Interviewer: The target is a DUF2087 domain-containing protein from Mycoplasmatota, with this sequence: MKFDISDDDFNAFLETYVLSRTPLKFKEVPAKEKRKYMMLCMIIHHIDPTKIYHEFELNDILKPMVDDYVMIRRYLVDYGFLNREIDGSKYWVDCDLTEYSKFNKA

The starting nanobody, numbered sequentially along its chain, is: QVQLVESGGGLVQPGGRLRLSCAASGFTEKLRLMQWYRQSPGTERELVAAISSSGNATDYGDSVKGRFTISRDNAKTTVYLEMNSLKPEDTATYYCSARYKSSRYWGRGTQVTVSS

In silico complex, binder last:
Amino acid sequence: MKFDISDDDFNAFLETYVLSRTPLKFKEVPAKEKRKYMMLCMIIHHIDPTKIYHEFELNDILKPMVDDYVMIRRYLVDYGFLNREIDGSKYWVDCDLTEYSKFNKA
Amino acid sequence: QVQLVESGGGLVQPGGRLRLSCAASGFTEKLRLMQWYRQSPGTERELVAAISSSGNATDYGDSVKGRFTISRDNAKTTVYLEMNSLKPEDTATYYCSARYKSSRYWGRGTQVTVSS
Repeated sequence: MKFDISDDDFNAFLETYVLSRTPLKFKEVPAKEKRKYMMLCMIIHHIDPTKIYHEFELNDILKPMVDDYVMIRRYLVDYGFLNREIDGSKYWVDCDLTEYSKFNKA
Repeated sequence: QVQLVESGGGLVQPGGRLRLSCAASGFTEKLRLMQWYRQSPGTERELVAAISSSGNATDYGDSVKGRFTISRDNAKTTVYLEMNSLKPEDTATYYCSARYKSSRYWGRGTQVTVSS
């Protein structure tokens, strides 16, 4: 993981930024990187690690979660959760989801 | 220098099976997505299957889904295509492909012929 994230850090993030966990929905994209990273760690569990996505399919997953889904899609790539083809046509999970299991709790 | 080499093609009866291999060499960076394409005379190349660098994410063309399986051995930098329940319509030259440094590279292809 990019940051050391304590249970207290995560609980504070949940209270401040998460509207709902089922379905997953966020109040806003956090400004600070550590909080933004926790948001990405939650979102990645909603993306099927066995599937290669066209961009529009991935957008349809992200749209219900956050207003600025294009920004979040870019962050998922930039932080190494997703990889993509050079032409941007295809995306897939490129991380070990078990590293982020604590962010997948109901 | 950089090279993709396919093997395992051949003549097989309908309902038969084949396993194709693609060995990658000379690439200094990990290949993100490796793909199998096929082409019959008079047609364009079509995607058969794709696999991510980790081997976890895959995609298949609709006509081969459920019959073909793509897999990857990153230790040997080799990608496989297991073809089951082969049909005459699967007759084609099969090409291994990947993007590397903004360019798409192709192997020479291996011929698969499904005929009684």

Designer: All the structures and binding effects here are computed, not measured.

Interviewer: Does Ala57Tyr, in the binder's CDR2, undermine what the starting design already does well against the target?

Designer: Yes, it lowers predicted binding. Ala57 rests against the target's Trp92, a strand residue, and with tyrosine the binder has no reliable placement. The ring may be too large for the space.

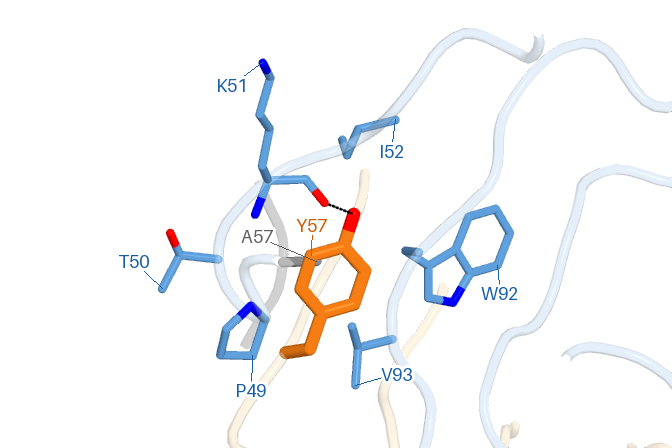
Ala57Tyr near the target's Thr50, Ile52 and Trp92, with the old side chain gray, the new one orange and target residues blue. Dashes in these pictures mark polar contacts in a single prediction; the text counts only contacts that most of the models share.

Interviewer: Ala57Gly: keep or toss, binding-wise?

Designer: Toss; predicted binding worsens. Glycine removes the methyl group that meets the target's Trp92, and the pose becomes uncertain. Since both a larger and a smaller residue do worse, I infer that alanine fits this spot closely.

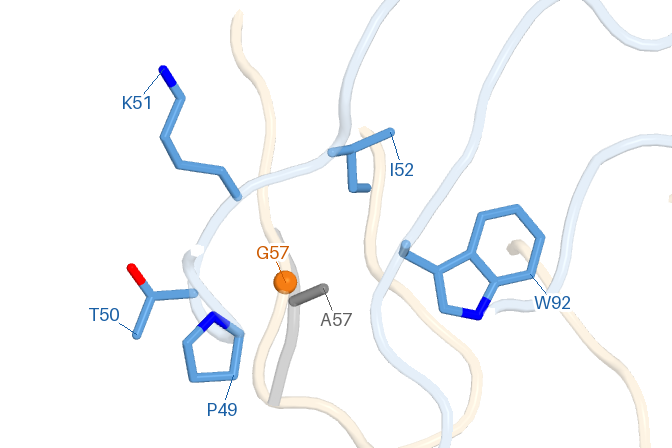
Ala57Gly with the target's Thr50, Ile52 and Trp92.

Interviewer: Is the Asp59Tyr mutant, also in CDR2, a stronger or weaker binder than the working design?

Designer: Weaker, as modelled. Asp59 lies against Ile52 in a target loop. An aromatic ring might seem a better partner for isoleucine, but no dependable complex emerges, so the contacts can't tell us what goes amiss.

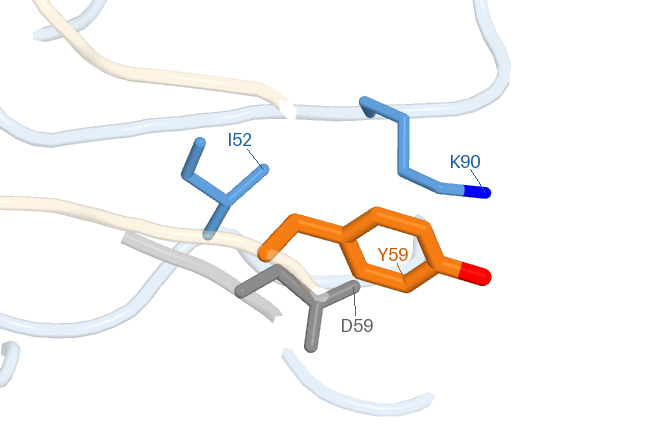
Asp59Tyr beside the target's Ile52 and Lys90.

Interviewer: Do Arg32Lys in CDR1 and Ser52Leu in CDR2 together undermine the working design?

Designer: Yes, the pair is predicted to bind less well. Both original residues touch the target's Trp92, and Arg32 also hydrogen-bonds to the backbone of the target's Arg84. The mutant's position is unresolved. Lysine lacks arginine's flat guanidinium group and leucine adds bulk, so either could be responsible.

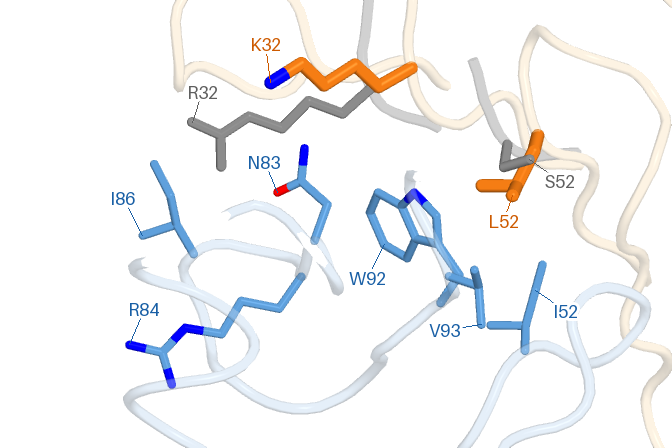
Arg32Lys and Ser52Leu among the target's Ile52, Arg84 and Trp92.

Interviewer: Ser53Ile with Ala57Arg, both in CDR2: keep or toss?

Designer: Toss; computed binding falls. Ser53 only grazes the target's Asp94, while Ala57 sits against Trp92, and the mutant finds no clear way to dock. Crowding at position 57 would fit the earlier result, but the two changes can't be separated.

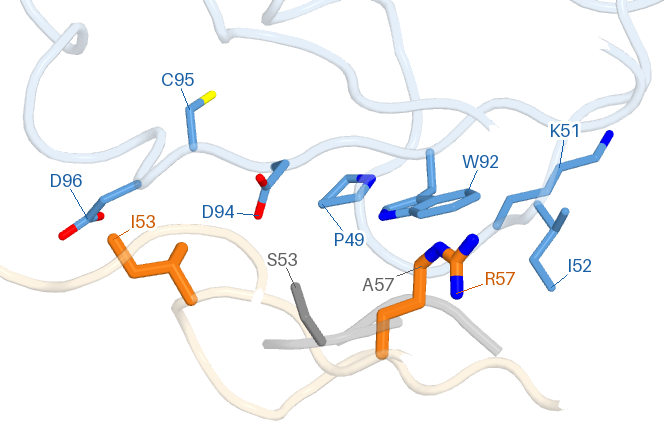
Ser53Ile and Ala57Arg near the target's Trp92, Asp94 and Cys95.

Interviewer: Is Ser53Arg, on its own, stronger or weaker?

Designer: Weaker, by prediction. With the target's Asp94 so close to the serine, arginine might have offered a salt bridge, yet the binding arrangement becomes doubtful. A nearby opposite charge is apparently not enough. The working design is still the starting sequence.

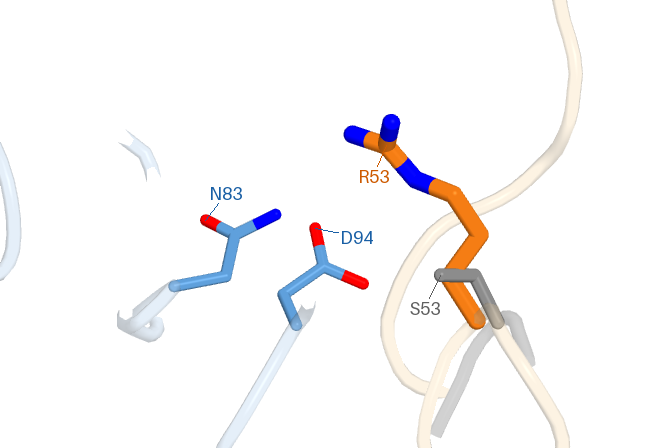
Ser53Arg, overlaid on the earlier pose, with the target's Asn83 and Asp94.

Interviewer: Does Ser53Tyr, combined with Arg99Val in CDR3, undermine the working design?

Designer: No, it builds on it: predicted binding improves, and both changes carry forward. Tyr53 makes no consistent contact with the target. Arg99 only skims the target's Glu85, Ile86 and Asp87, whereas the compact Val99 nestles against Glu85.

Elsewhere, the binder's Arg32 gains a hydrogen bond to the target's Asn83, its Gln35 gains one to Glu85, and its Arg104 forms a salt bridge with Asp87. Shortening residue 99 may let this region settle, though neither change can take the credit alone.

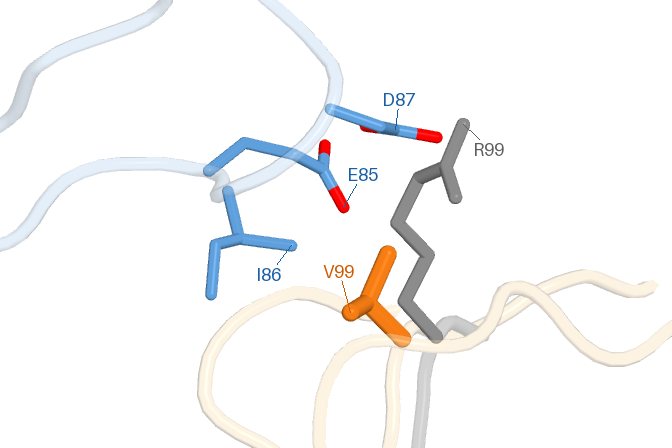
Arg99Val alongside the target's Glu85, Ile86 and Asp87.

Interviewer: Gln35Tyr, in CDR1: keep or toss?

Designer: Keep; predicted binding improves greatly, and this becomes the working design. Like glutamine, tyrosine hydrogen-bonds to the target's Glu85, but it also lies against Lys90 on a target strand. Its hydroxyl suits a carboxylate and its ring suits lysine's hydrocarbon stem, which probably explains the gain.

The binder's Arg32 also picks up contact with the target's Ile86 while losing its bond to Asn83. Arg104 loses its salt bridges to the target's Glu85 and Asp87, so those seem dispensable.

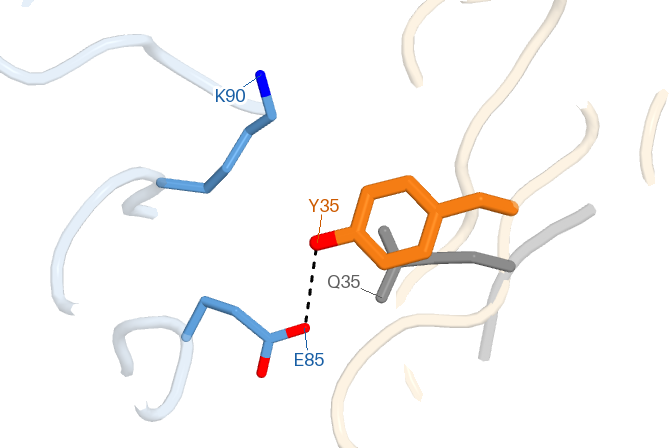
Gln35Tyr with the target's Glu85 and Lys90.

Interviewer: Is Ala57Gln stronger or weaker than this new working design?

Designer: Much weaker, in the prediction. Alanine's contact with the target's Trp92 gives way to an uncertain pose. Glutamine is slimmer and more flexible than tyrosine, but even it appears to need more room than the site offers.

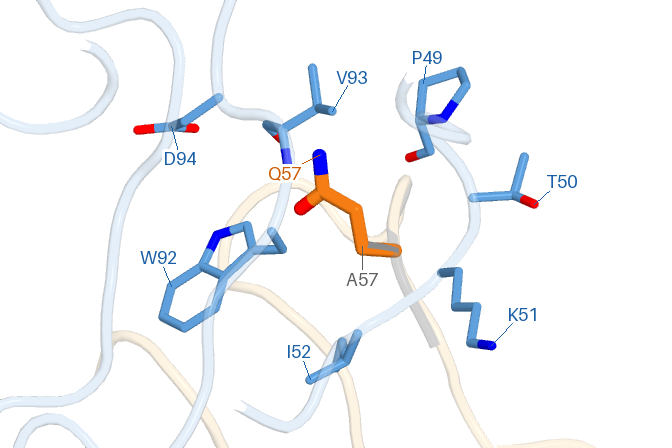
Ala57Gln, superimposed on the earlier pose, near the target's Ile52, Trp92 and Val93.

Interviewer: Do Tyr35Asp and, in CDR2, Thr58Val undermine the working design?

Designer: Yes, predicted binding drops sharply. Asp35 loses tyrosine's hydrogen bond to the target's Glu85 and only brushes Lys90. Thr58 makes backbone-to-backbone hydrogen bonds with the target's Thr50 and Ile52, and Val58 retains just the Thr50 link. The binder's Arg32 also leaves the target's Ile86, and its Leu33 leaves Ile52. This mutant alone can't apportion the loss.

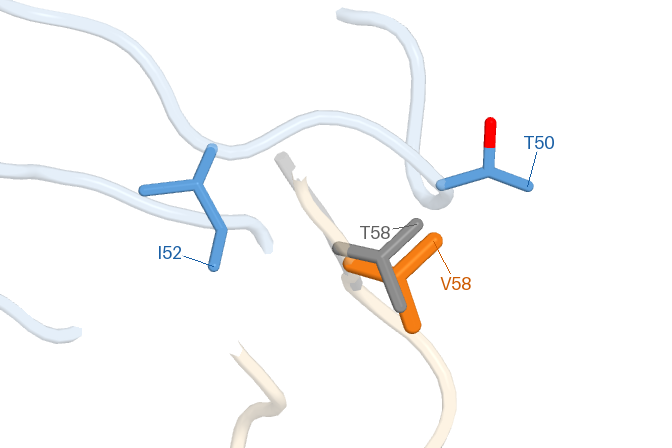
Thr58Val next to the target's Thr50 and Ile52.

Interviewer: Tyr35Asp by itself: keep or toss?

Designer: Toss; modelled binding is far worse. In place of a hydrogen bond and a ring against the target's Lys90, aspartate puts a negative charge near the target's Glu85, where repulsion is likely. The binder's Arg32 again loses Ile86, and its Leu33 loses both Ile52 and Lys90. This change suffices for a large drop, which leaves the effect of Thr58Val unknown.

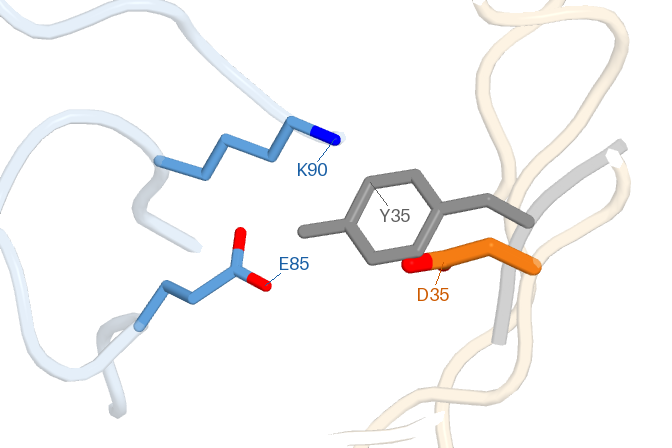
Tyr35Asp near the target's Glu85 and Lys90.

Interviewer: Is the Asn56Arg mutant, in CDR2, stronger or weaker?

Designer: Neither; it is predicted to be about on par. Asn56 lightly touches Pro49 and Thr50 in a target loop, and arginine leans more fully on Pro49. That added contact brings no clear benefit, so the working design keeps asparagine.

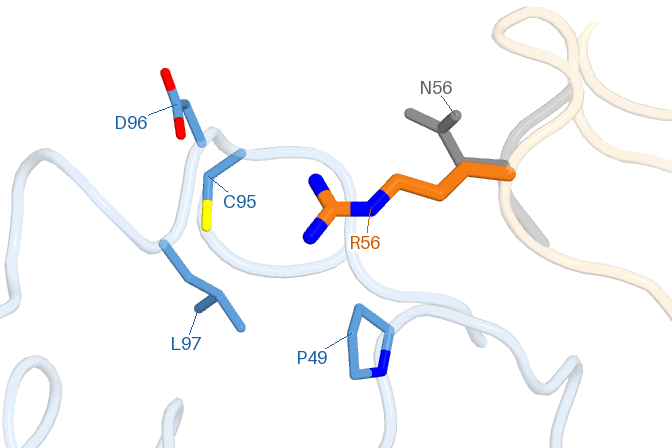
Asn56Arg with the target's Pro49, Cys95 and Asp96.

Interviewer: Does Arg32Lys paired with Ala57Pro undermine the working design?

Designer: Yes, severely, according to the prediction. Arg32 bonds to the target's Arg84 backbone and contacts Ile86 and Trp92, which Ala57 also touches. The mutant has no trustworthy pose. Proline could distort CDR2 and lysine may not reproduce arginine's contacts, but lysine hasn't appeared here without a second change, so its share is unclear.

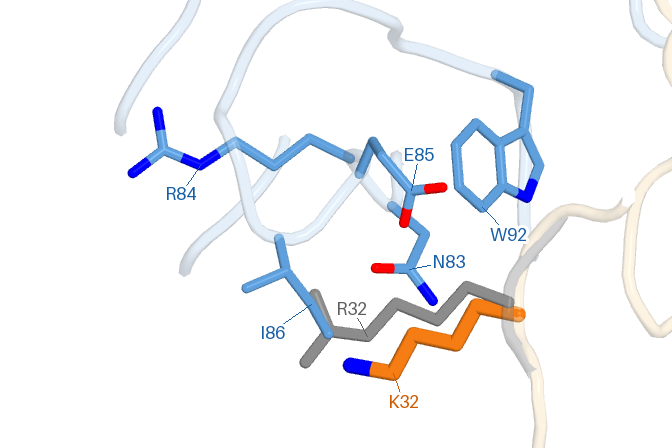
Arg32Lys, placed on the earlier pose, with the target's Arg84, Ile86 and Trp92.

Interviewer: Tyr35Lys with Ala57Met: keep or toss?

Designer: Toss; expected binding is much poorer, and the binder's placement is unreliable. Lysine could pair with the target's Glu85, but it gives up tyrosine's ring and brings a positive charge toward the target's Lys90. Methionine is another long side chain where alanine meets Trp92. Either or both may be to blame.

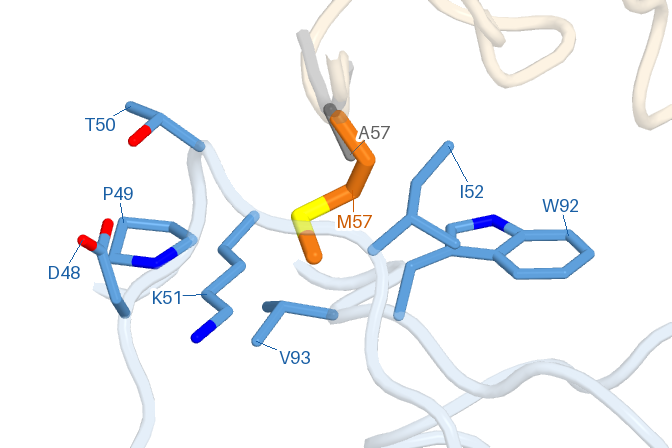
Ala57Met, overlaid on the earlier pose, near the target's Ile52, Trp92 and Val93.

Interviewer: Is Arg32Ser stronger or weaker?

Designer: Weaker, as computed. Serine still touches the target's Trp92, but loses the Arg84 backbone bond and the Ile86 contact, presumably because it is too short. The binder's Leu33 also parts from the target's Ile52 and Lys90, and its Ser52 from Trp92. Arg104 regains a salt bridge with the target's Glu85, which doesn't make up the difference.

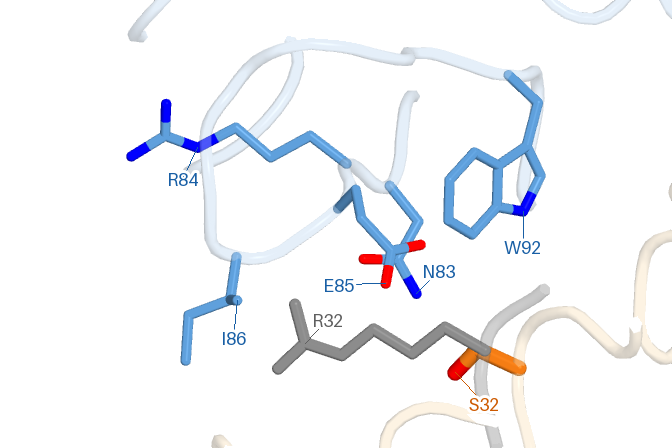
Arg32Ser with the target's Arg84, Ile86 and Trp92.

Interviewer: Does Leu33Pro, in CDR1, undermine the working design?

Designer: Yes, the predicted loss is large. Leu33 sits among the target's Ile52, Glu85, Lys90 and Trp92, and with proline no convincing complex forms. Proline has less hydrophobic reach and restricts the backbone, so it probably fills this central space poorly or reshapes the loop.

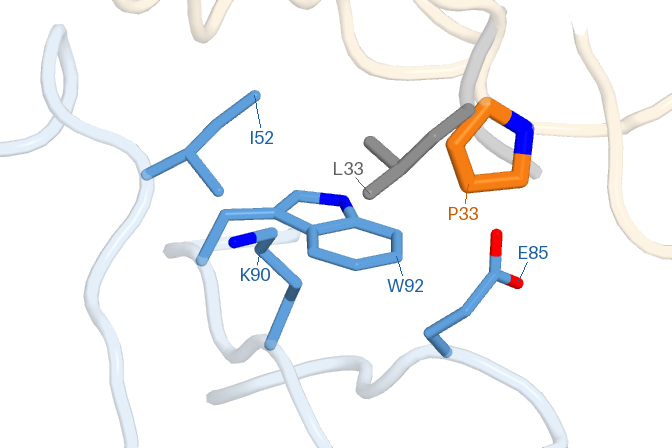
Leu33Pro, set on the earlier pose, among the target's Ile52, Glu85, Lys90 and Trp92.

Interviewer: Ser54Arg, in CDR2: keep or toss?

Designer: Keep; predicted binding improves, and it joins the working design. Serine has no lasting contact, while arginine extends to lie against Asp94 and Cys95 in a target loop. Its charge may suit that acidic stretch, though no salt bridge appears. The binder's Asn56 also gains hydrogen bonds to the backbone of the target's Pro49 and Val93, while its Leu33 loses Ile52. I infer that CDR2 is now better anchored.

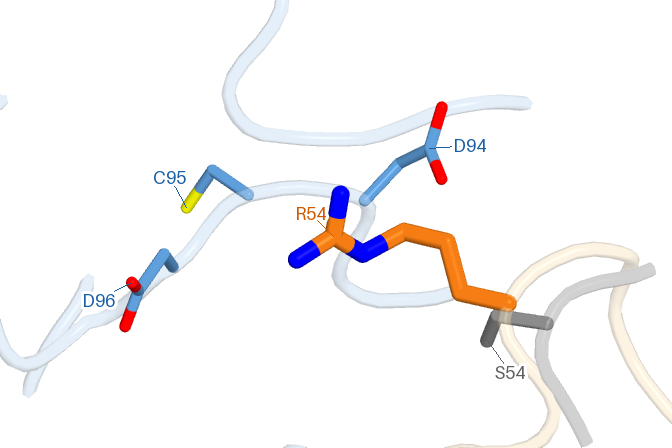
Ser54Arg beside the target's Asp94, Cys95 and Asp96.

Interviewer: Which design comes out best overall?

Designer: That last mutant, carrying Gln35Tyr, Ser53Tyr, Ser54Arg and Arg99Val. It is predicted to bind far better than the starting nanobody, and its interface is modelled with confidence.

Its sequence is: QVQLVESGGGLVQPGGRLRLSCAASGFTEKLRLMYWYRQSPGTERELVAAISYRGNATDYGDSVKGRFTISRDNAKTTVYLEMNSLKPEDTATYYCSAVYKSSRYWGRGTQVTVSS

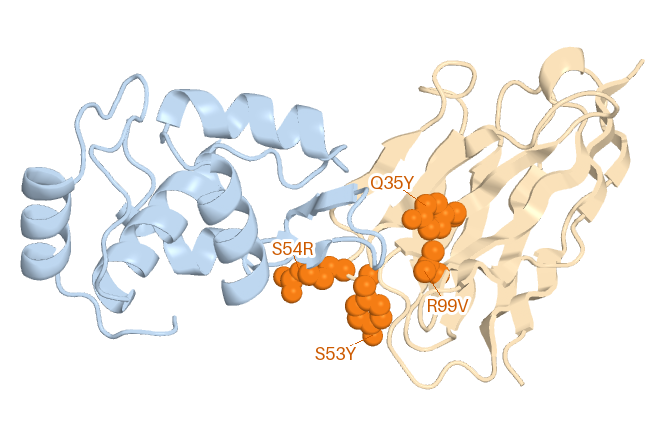
The whole final complex, with the target pale blue, the binder pale orange and the side chains that differ from the start as orange spheres.

Interviewer: What does this target want from a binder?

Designer: The predictions favor a close fit around the target's Trp92, supplied by the binder's Arg32, Leu33, Ser52 and Ala57. Position 32 does best with arginine, which also reaches the target's Arg84 backbone and Ile86. Position 33 suits a hydrophobic leucine, and position 57 needs alanine's small methyl group.

At binder position 35, they favor tyrosine, which bonds to the target's Glu85 and covers Lys90. The compact Val99 lies against the target's Glu85 and Ile86, though its benefit is only seen together with Tyr53. Along CDR2, they favor a long arginine at 54 to reach the target's Asp94 and Cys95. Beside it, the binder's Asn56 and Thr58 hydrogen-bond to the target's backbone, and its Asp59 rests against Ile52.

The predictions argue against enlarging or removing the side chain at binder position 57, and against serine at 32, proline at 33, aspartate at 35, arginine at 53 and tyrosine at 59. They also give little reason to chase salt bridges through Arg104 at the expense of the fit around the target's Lys90 and Trp92.